Side-chain edits in a minibinder against a LEA-2 domain protein

The target is a late embryogenesis abundant protein LEA-2 subgroup domain-containing protein from Flavobacteriia.

Target sequence: MCSNVLLAQNKSNFIFEESIYTIEIQLENGKNFLELDKENKFQIITKNVEPVNMMCSGQNLKRGKLSADKNITNWSLTIIKEGLKNEEYTLSISFRGKKGKLFTHQFLLPVKQN

Starting binder sequence: NDELSEEQIEEAFRIARKILKKVKKLLRKKKVKKKEVEVGIKLKVKVNGKIEDVIFFILLSQAQINQ

Backbone model:
């Protein structure tokens, strides 16, 4: 039943886990928030998700420098306050699993207000 | 309201795959010999009246280029 299946589990705003797939967002310097009006650097760390099968979307999202590890991709983003809702940045990631199923997850990343 | 629809996501993947196929063909024709080649694909999609960037980052090995 859909209403009783939604468990109140404490999942990190920075980790997606489903089946064999893992996607983790690691902010620069171990931060657990993004900052307004500056470049925010972060890494996307995956398990069982090939980069060719993954797409990322978000406000002013940019690819960073190439990583030596295929499971780690470098990114940056810049946040303008006018685009925020509920003091959160939405990083949307979609990927196609090994059996062709499409998975979509939105990371709601906290933004420190001035 | 700020979400890509499943249809838009599938279309983005289809477009990205077509671009990647063309890039691989060009890399083979040019006989590129690098350990890894980065291919970045950026698509612009209209979501709720705003343009959103959708980004694929693809790291190709020589084996993947030659497929």
């Amino acid at each position: 039943m859909c209403s009783n299946v939604l468990l109140a589990q404490n999942k990190s705003n920075f980790i997606f886990e489903e089946s064999i797939y893992t996607i983790e967002i690691q902010l620069e310097n171990g931060k657990n928030f993004l900052e307004l009006d500056k470049e925010n650097k972060f890494q996307i760390i995956t398990k069982n998700v090939e980069p060719v099968n993954m797409m990322c979307s978000g406000q002013n999202l940019k690819r960073g420098k190439l990583s030596a590890d295929k499971n780690i991709t470098n990114w940056s983003l810049t946040i303008i306050k006018e685009g925020l809702k509920n003091e959160e940045y939405t990083l949307s990631i979609s990927f196609r699993g090994k059996k062709g199923k499409l998975f979509t997850h939105q990371f709601l990343l906290p933004v420190k207000q001035n | 309201n700020d979400e890509l629809s499943e249809e838009q996501i599938e279309e983005a993947f289809r477009i990205a795959r077509k671009i990647l196929k063309k890039v691989k063909k060009l890399l083979r024709k040019k006989k590129v010999k690098k350990k890894e080649v980065e291919v970045g694909i950026k698509l612009k999609v209209k979501v709720n009246g705003k343009i959103e960037d959708v980004i694929f980052f693809i790291l190709l090995s020589q084996a993947q280029i030659n497929q």

All structures and binding effects described here are computed predictions, not measurements.

1. Does E10I bring about stronger binding than that of the reference, the best design so far and initially the starting binder? No, predicted binding matches the reference, which stays. Glu10, in the binder's first helix, forms a salt bridge with target Arg96 and rests against target Leu102, whereas isoleucine only grazes both. The salt bridge therefore seems dispensable.

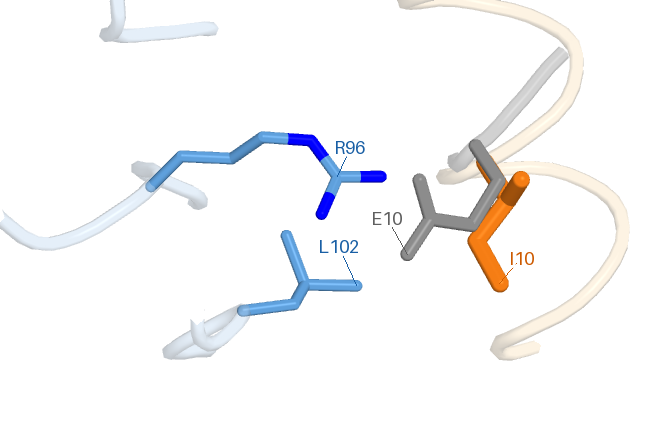
E10I beside target Arg96 and Leu102, with the old side chain in gray, the new one in orange and target residues in blue. These views use one predicted model apiece and draw its polar contacts as dashes; the text follows the consensus of the predictions, so the two can differ.

2. Should we expect I9Y to boost binding? No, expect a decline, so Ile9 stays. From the first helix, it nestles against target Met55, Ser94 and Leu102. Tyrosine cannot be placed reliably in the model, so the idea that its ring is too bulky for this patch remains a guess.

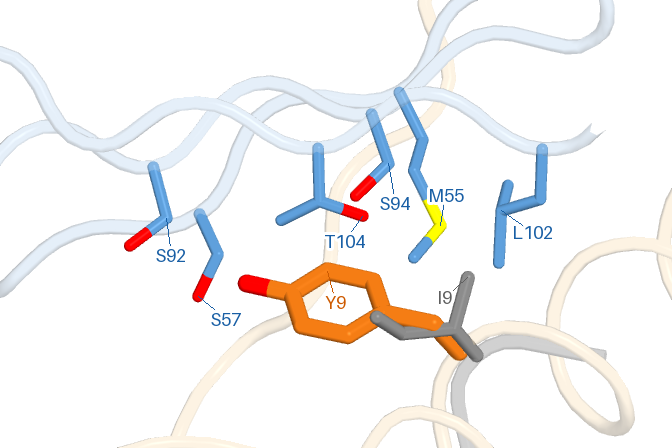
I9Y with target Met55, Ser94, Leu102 and nearby residues.

3. Does the F57P variant bind the target better or worse than the reference? Better; predicted binding improves, and this variant becomes the reference. Phe57, in the binder's second strand, lies against target Arg63 and Trp75. Proline keeps both contacts and adds target Pro51 and Met54, suggesting that its compact ring fits this largely nonpolar spot more closely, even though proline often disrupts strands.

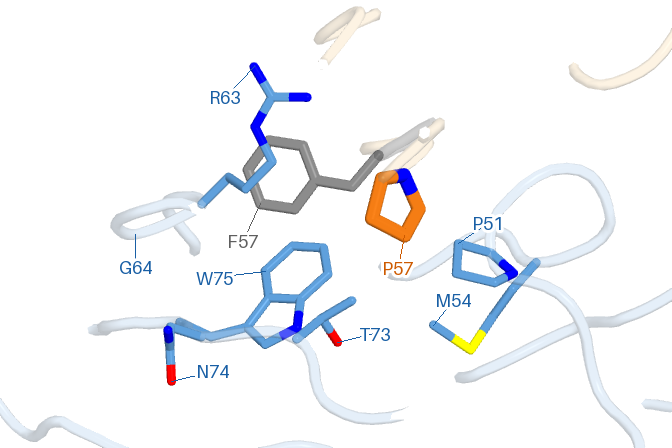
F57P with target Pro51, Met54, Arg63, Trp75 and their neighbors.

4. What happens to binding when the binder carries E3V+A12S? Binding is predicted to improve, and both edits enter the reference. In the binder's opening loop, Glu3 touches and hydrogen-bonds to target Gln106; valine keeps the contact without the bond. In the first helix, Ser12 only brushes target Met55, as Ala12 does. These contacts do not explain the gain, and neither edit can be credited alone.

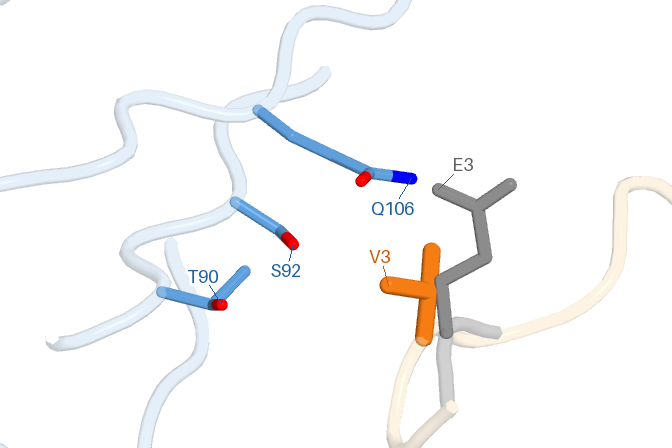
E3V with target Thr90, Ser92 and Gln106.

5. Can E10D be regarded as beneficial for engaging the target? No, it is predicted to be detrimental, and Glu10 stays. The shorter aspartate keeps the salt bridge to target Arg96 but no longer reaches target Leu102. Isoleucine also gives up most of that packing, without penalty, so the lost contact is an incomplete explanation. Aspartate's poor tendency to form helices may contribute.

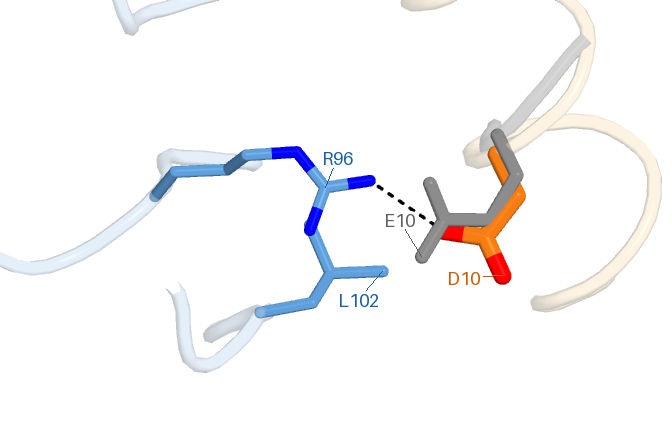
E10D with target Arg96 and Leu102.

6. Does I55M+L59D make this a better binder? No, a worse one by prediction, and neither second-strand edit is kept. Like Ile55, methionine makes a backbone hydrogen bond with target Cys56 and contacts target Leu61, Lys62 and Trp75. Aspartate retains Leu59's contact with target Leu66, loses target Lys70 and forms a salt bridge with target Arg63, against which binder Glu38 stops packing. The two acids may compete for that arginine, but the edits' effects cannot be separated.

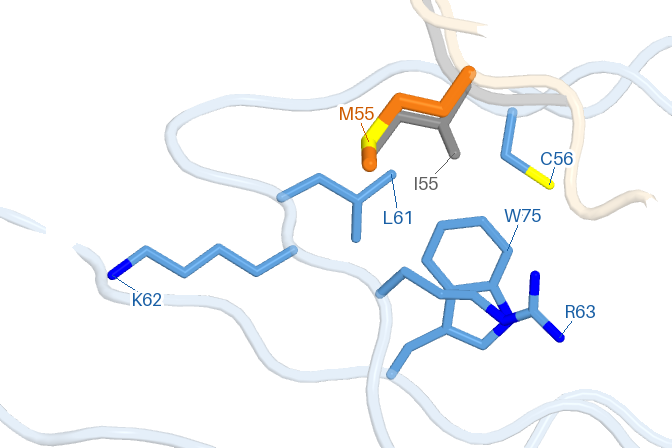
I55M with target Cys56, Leu61, Lys62, Arg63 and Trp75.

7. Does I9M bring about stronger binding than that of the reference? No, modelled binding weakens, so Ile9 remains. Methionine still meets target Met55, Ser94 and Leu102 but loses target Thr104, while contacts elsewhere are both gained and lost. Together with the tyrosine variant, this suggests that the patch prefers isoleucine's compact, branched shape.

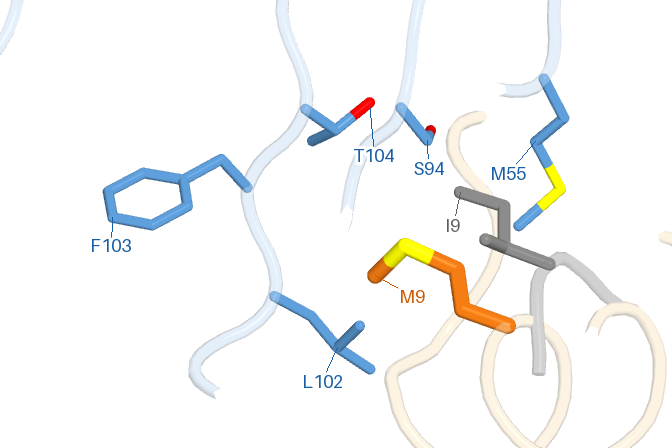
I9M with target Met55, Ser94, Leu102, Phe103 and Thr104.

8. Should we expect S12V to boost binding? No, expect a steep decline; the reference keeps Ser12. Both side chains merely skim target Met55, and the variant even adds contacts from binder Phe56 to target Met54 and from binder Pro57 to target Thr73. The contacts do not account for the drop. Since alanine and serine are both accommodated, this helix position may need a small residue.

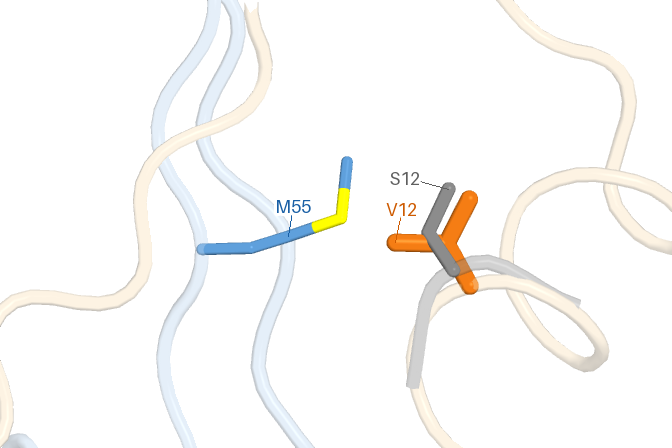
S12V with target Met55.

9. Does the F13M variant bind better or worse than the reference? Neither, it is predicted to be about the same, and Phe13 stays. This first-helix ring covers target Asn53, Met55, Ser94, Phe95 and Leu102, and methionine reaches all but Asn53. A large hydrophobic side chain appears sufficient here, aromatic or not.

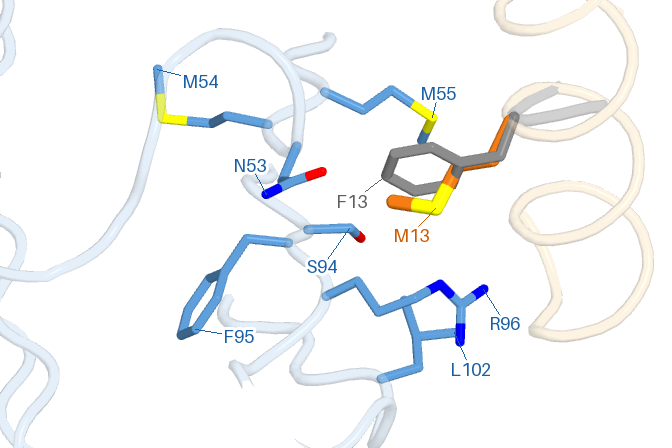
F13M with target Asn53, Met55, Ser94, Phe95, Leu102 and adjacent residues.

10. What happens to binding when the binder carries N1T? Computed binding stays level, and the edit is set aside. Binder Asn1 has no lasting contact with the target, and threonine only brushes target Lys85, probably too lightly to matter.

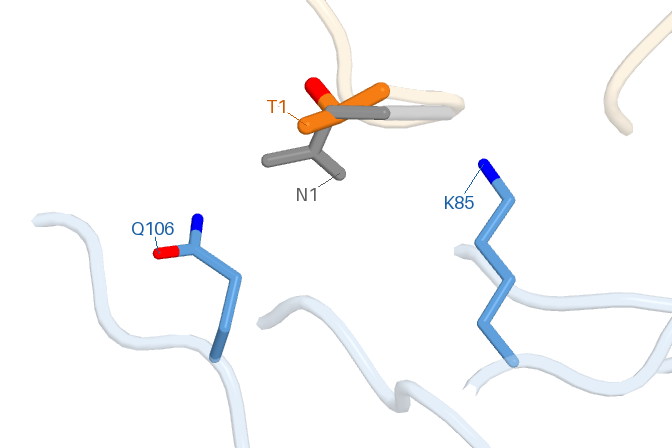
N1T with target Lys85 and Gln106.

11. Can F13D+R17Y be regarded as beneficial for engaging the target? No, it is predicted to be severely detrimental, and the reference stands. Aspartate gives up Phe13's whole patch, including target Met55, Phe95 and Leu102, for a glancing contact with target Arg96. Tyrosine removes binder Arg17's positive charge from near that same arginine but finds no stable partner. Losing the hydrophobic cover is the likelier cause, although neither edit is tested alone.

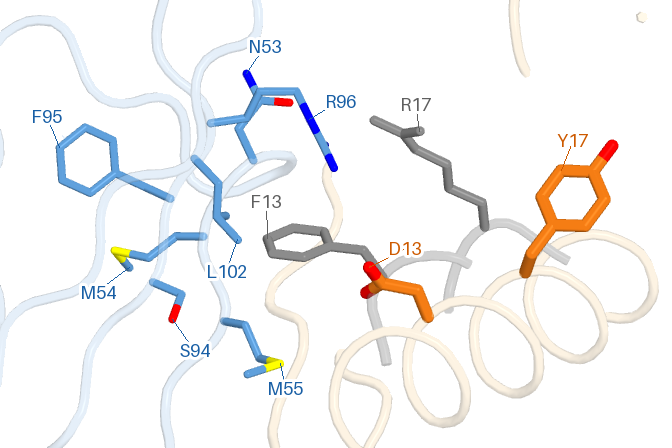
F13D+R17Y with target residues including Asn53, Met55, Phe95, Arg96 and Leu102.

12. Does E52L make this a better binder? Yes, it is predicted to, and the variant becomes the reference. Glu52, in the second strand, hardly reaches target Gly58 and Gln59, whereas leucine settles against both. Its binder neighbor Asp53 also gains hydrogen bonds to the backbone of target Asn60 and Leu61, and packs against the latter. The nonpolar side chain may help seat this stretch of strand against the target.

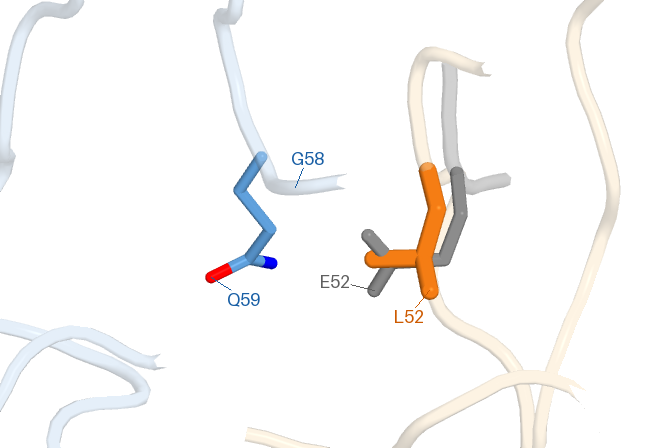
E52L with target Gly58 and Gln59.

13. Does N1E bring about stronger binding than that of the reference? No, predicted binding is unchanged, and Asn1 stays. In the current reference it grazes target Lys85, while glutamate makes no persistent contact despite its complementary charge. As with threonine, the binder's tip seems to contribute little.

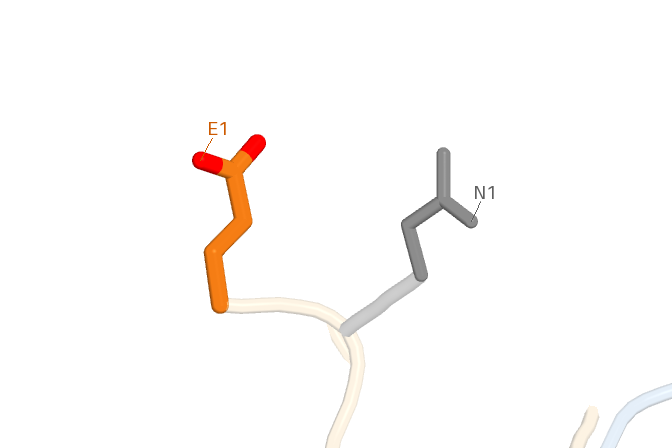
N1E, with the old binder laid onto the new pose and no target residue close enough to draw.

14. Should we expect I51V to boost binding? No, expect no change, so Ile51 remains. Either side chain at this second-strand position makes only faint contact with target Gln59, so trimming one carbon presumably removes little from the interface.

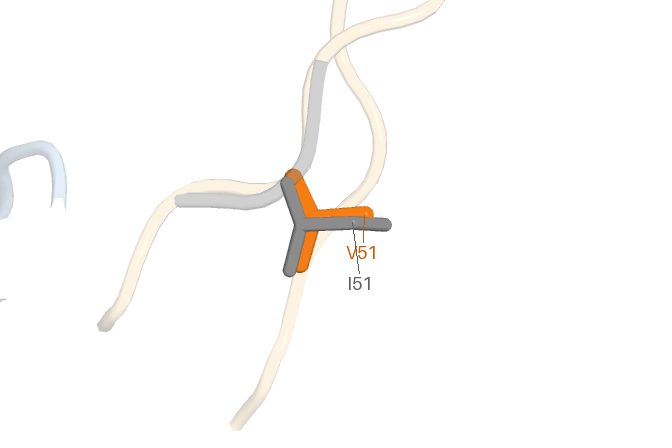
I51V, with no target residue near enough to be shown.

15. Does the L4M variant bind better or worse than the reference? Neither, modelled binding is about the same, and Leu4 is retained. From the binder's opening loop, leucine lightly touches target Met55 and Ser57, while methionine sits more fully against that Met55. A closer contact evidently need not improve the prediction.

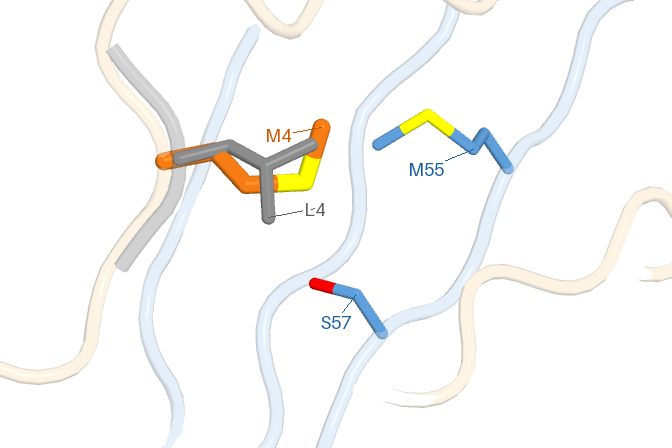
L4M with target Met55 and Ser57.

16. What happens to binding when the binder carries Q64F? Binding is expected to deteriorate, and Gln64 stays. In the binder's second helix, glutamine just reaches target Val52, whereas phenylalanine has no consistent target partner; elsewhere, binder Glu38 gains contact with target Leu66. These small shifts leave the decline unexplained, though an exposed hydrophobic ring could be unfavorable.

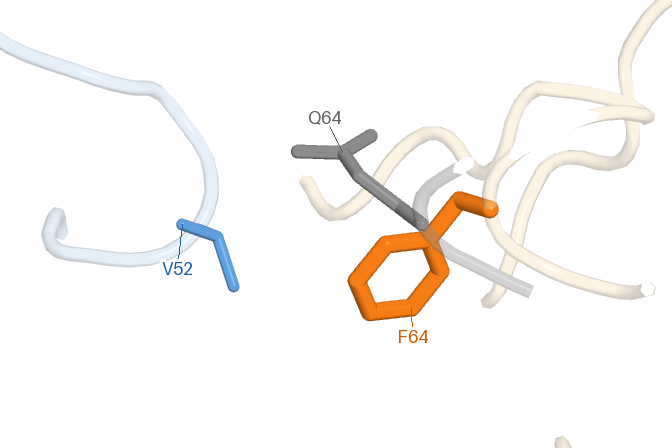
Q64F with target Val52.

17. Can F56Y be regarded as beneficial for engaging the target? No, the computed effect is detrimental, and the reference keeps Phe56. Both rings lie against target Met55 from the binder's second strand, so the contacts give no clear reason. Tyrosine's hydroxyl may be poorly accommodated in nonpolar surroundings.

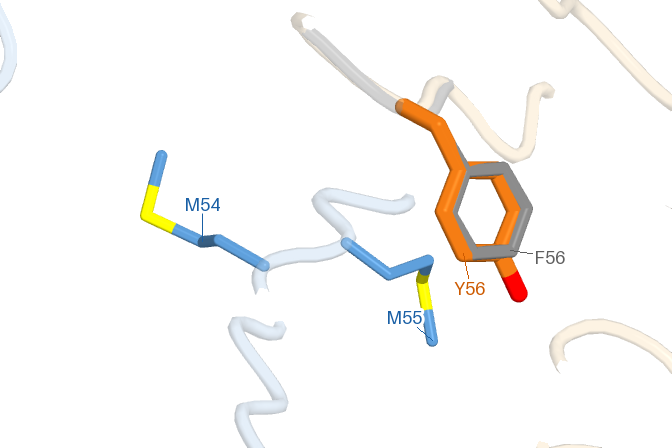
F56Y with target Met54 and Met55.

The best design overall is variant 12, which carries E3V+A12S+E52L+F57P. Its predicted binding is far better than that of the starting binder, and its interface is modelled with confidence.

Final binder sequence: NDVLSEEQIEESFRIARKILKKVKKLLRKKKVKKKEVEVGIKLKVKVNGKILDVIFPILLSQAQINQ

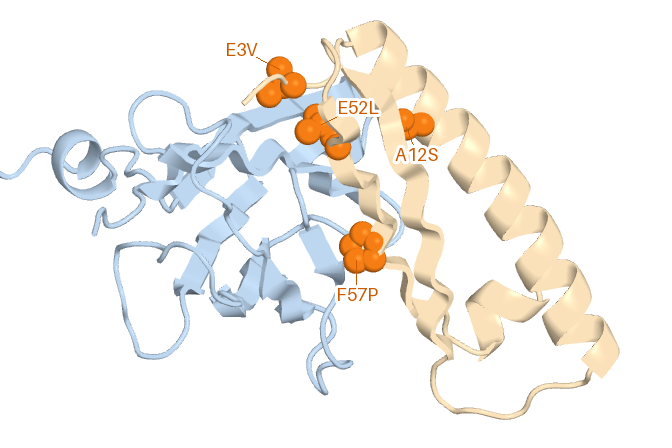
The whole final complex, with the target in pale blue, the binder in pale orange and side chains that differ from the start as orange spheres.

Against this target, the predictions favor a largely hydrophobic binder strand that pairs with the target's backbone, through binder Asp53 to target Gly58 and binder Ile55 to target Cys56. Along that strand, they prefer leucine at 52, against target Gly58 and Gln59; phenylalanine at 56, on target Met55; and proline at 57, against target Met54, Arg63 and Trp75. Binder Val54, Ile58 and Leu59 extend the packing, and binder Glu38 forms a salt bridge with target Arg63, though none of these four is tested alone.

The binder's first helix covers the patch around target Met55 and Leu102. Here the predictions favor isoleucine at 9, a small residue at 12 and a large hydrophobic one, phenylalanine or methionine, at 13. Position 10 accepts glutamate or isoleucine, so its salt bridge looks optional. Binder Val3 and Ser12 are supported as a pair, while the edits at 1, 4 and 51 make little difference.

The predictions argue most strongly against valine at 12 and F13D+R17Y. They also disfavor tyrosine or methionine at 9, aspartate at 10, tyrosine at 56, phenylalanine at 64 and I55M+L59D. Overall, well-fitted nonpolar side chains appear to matter more here than keeping or adding a salt bridge.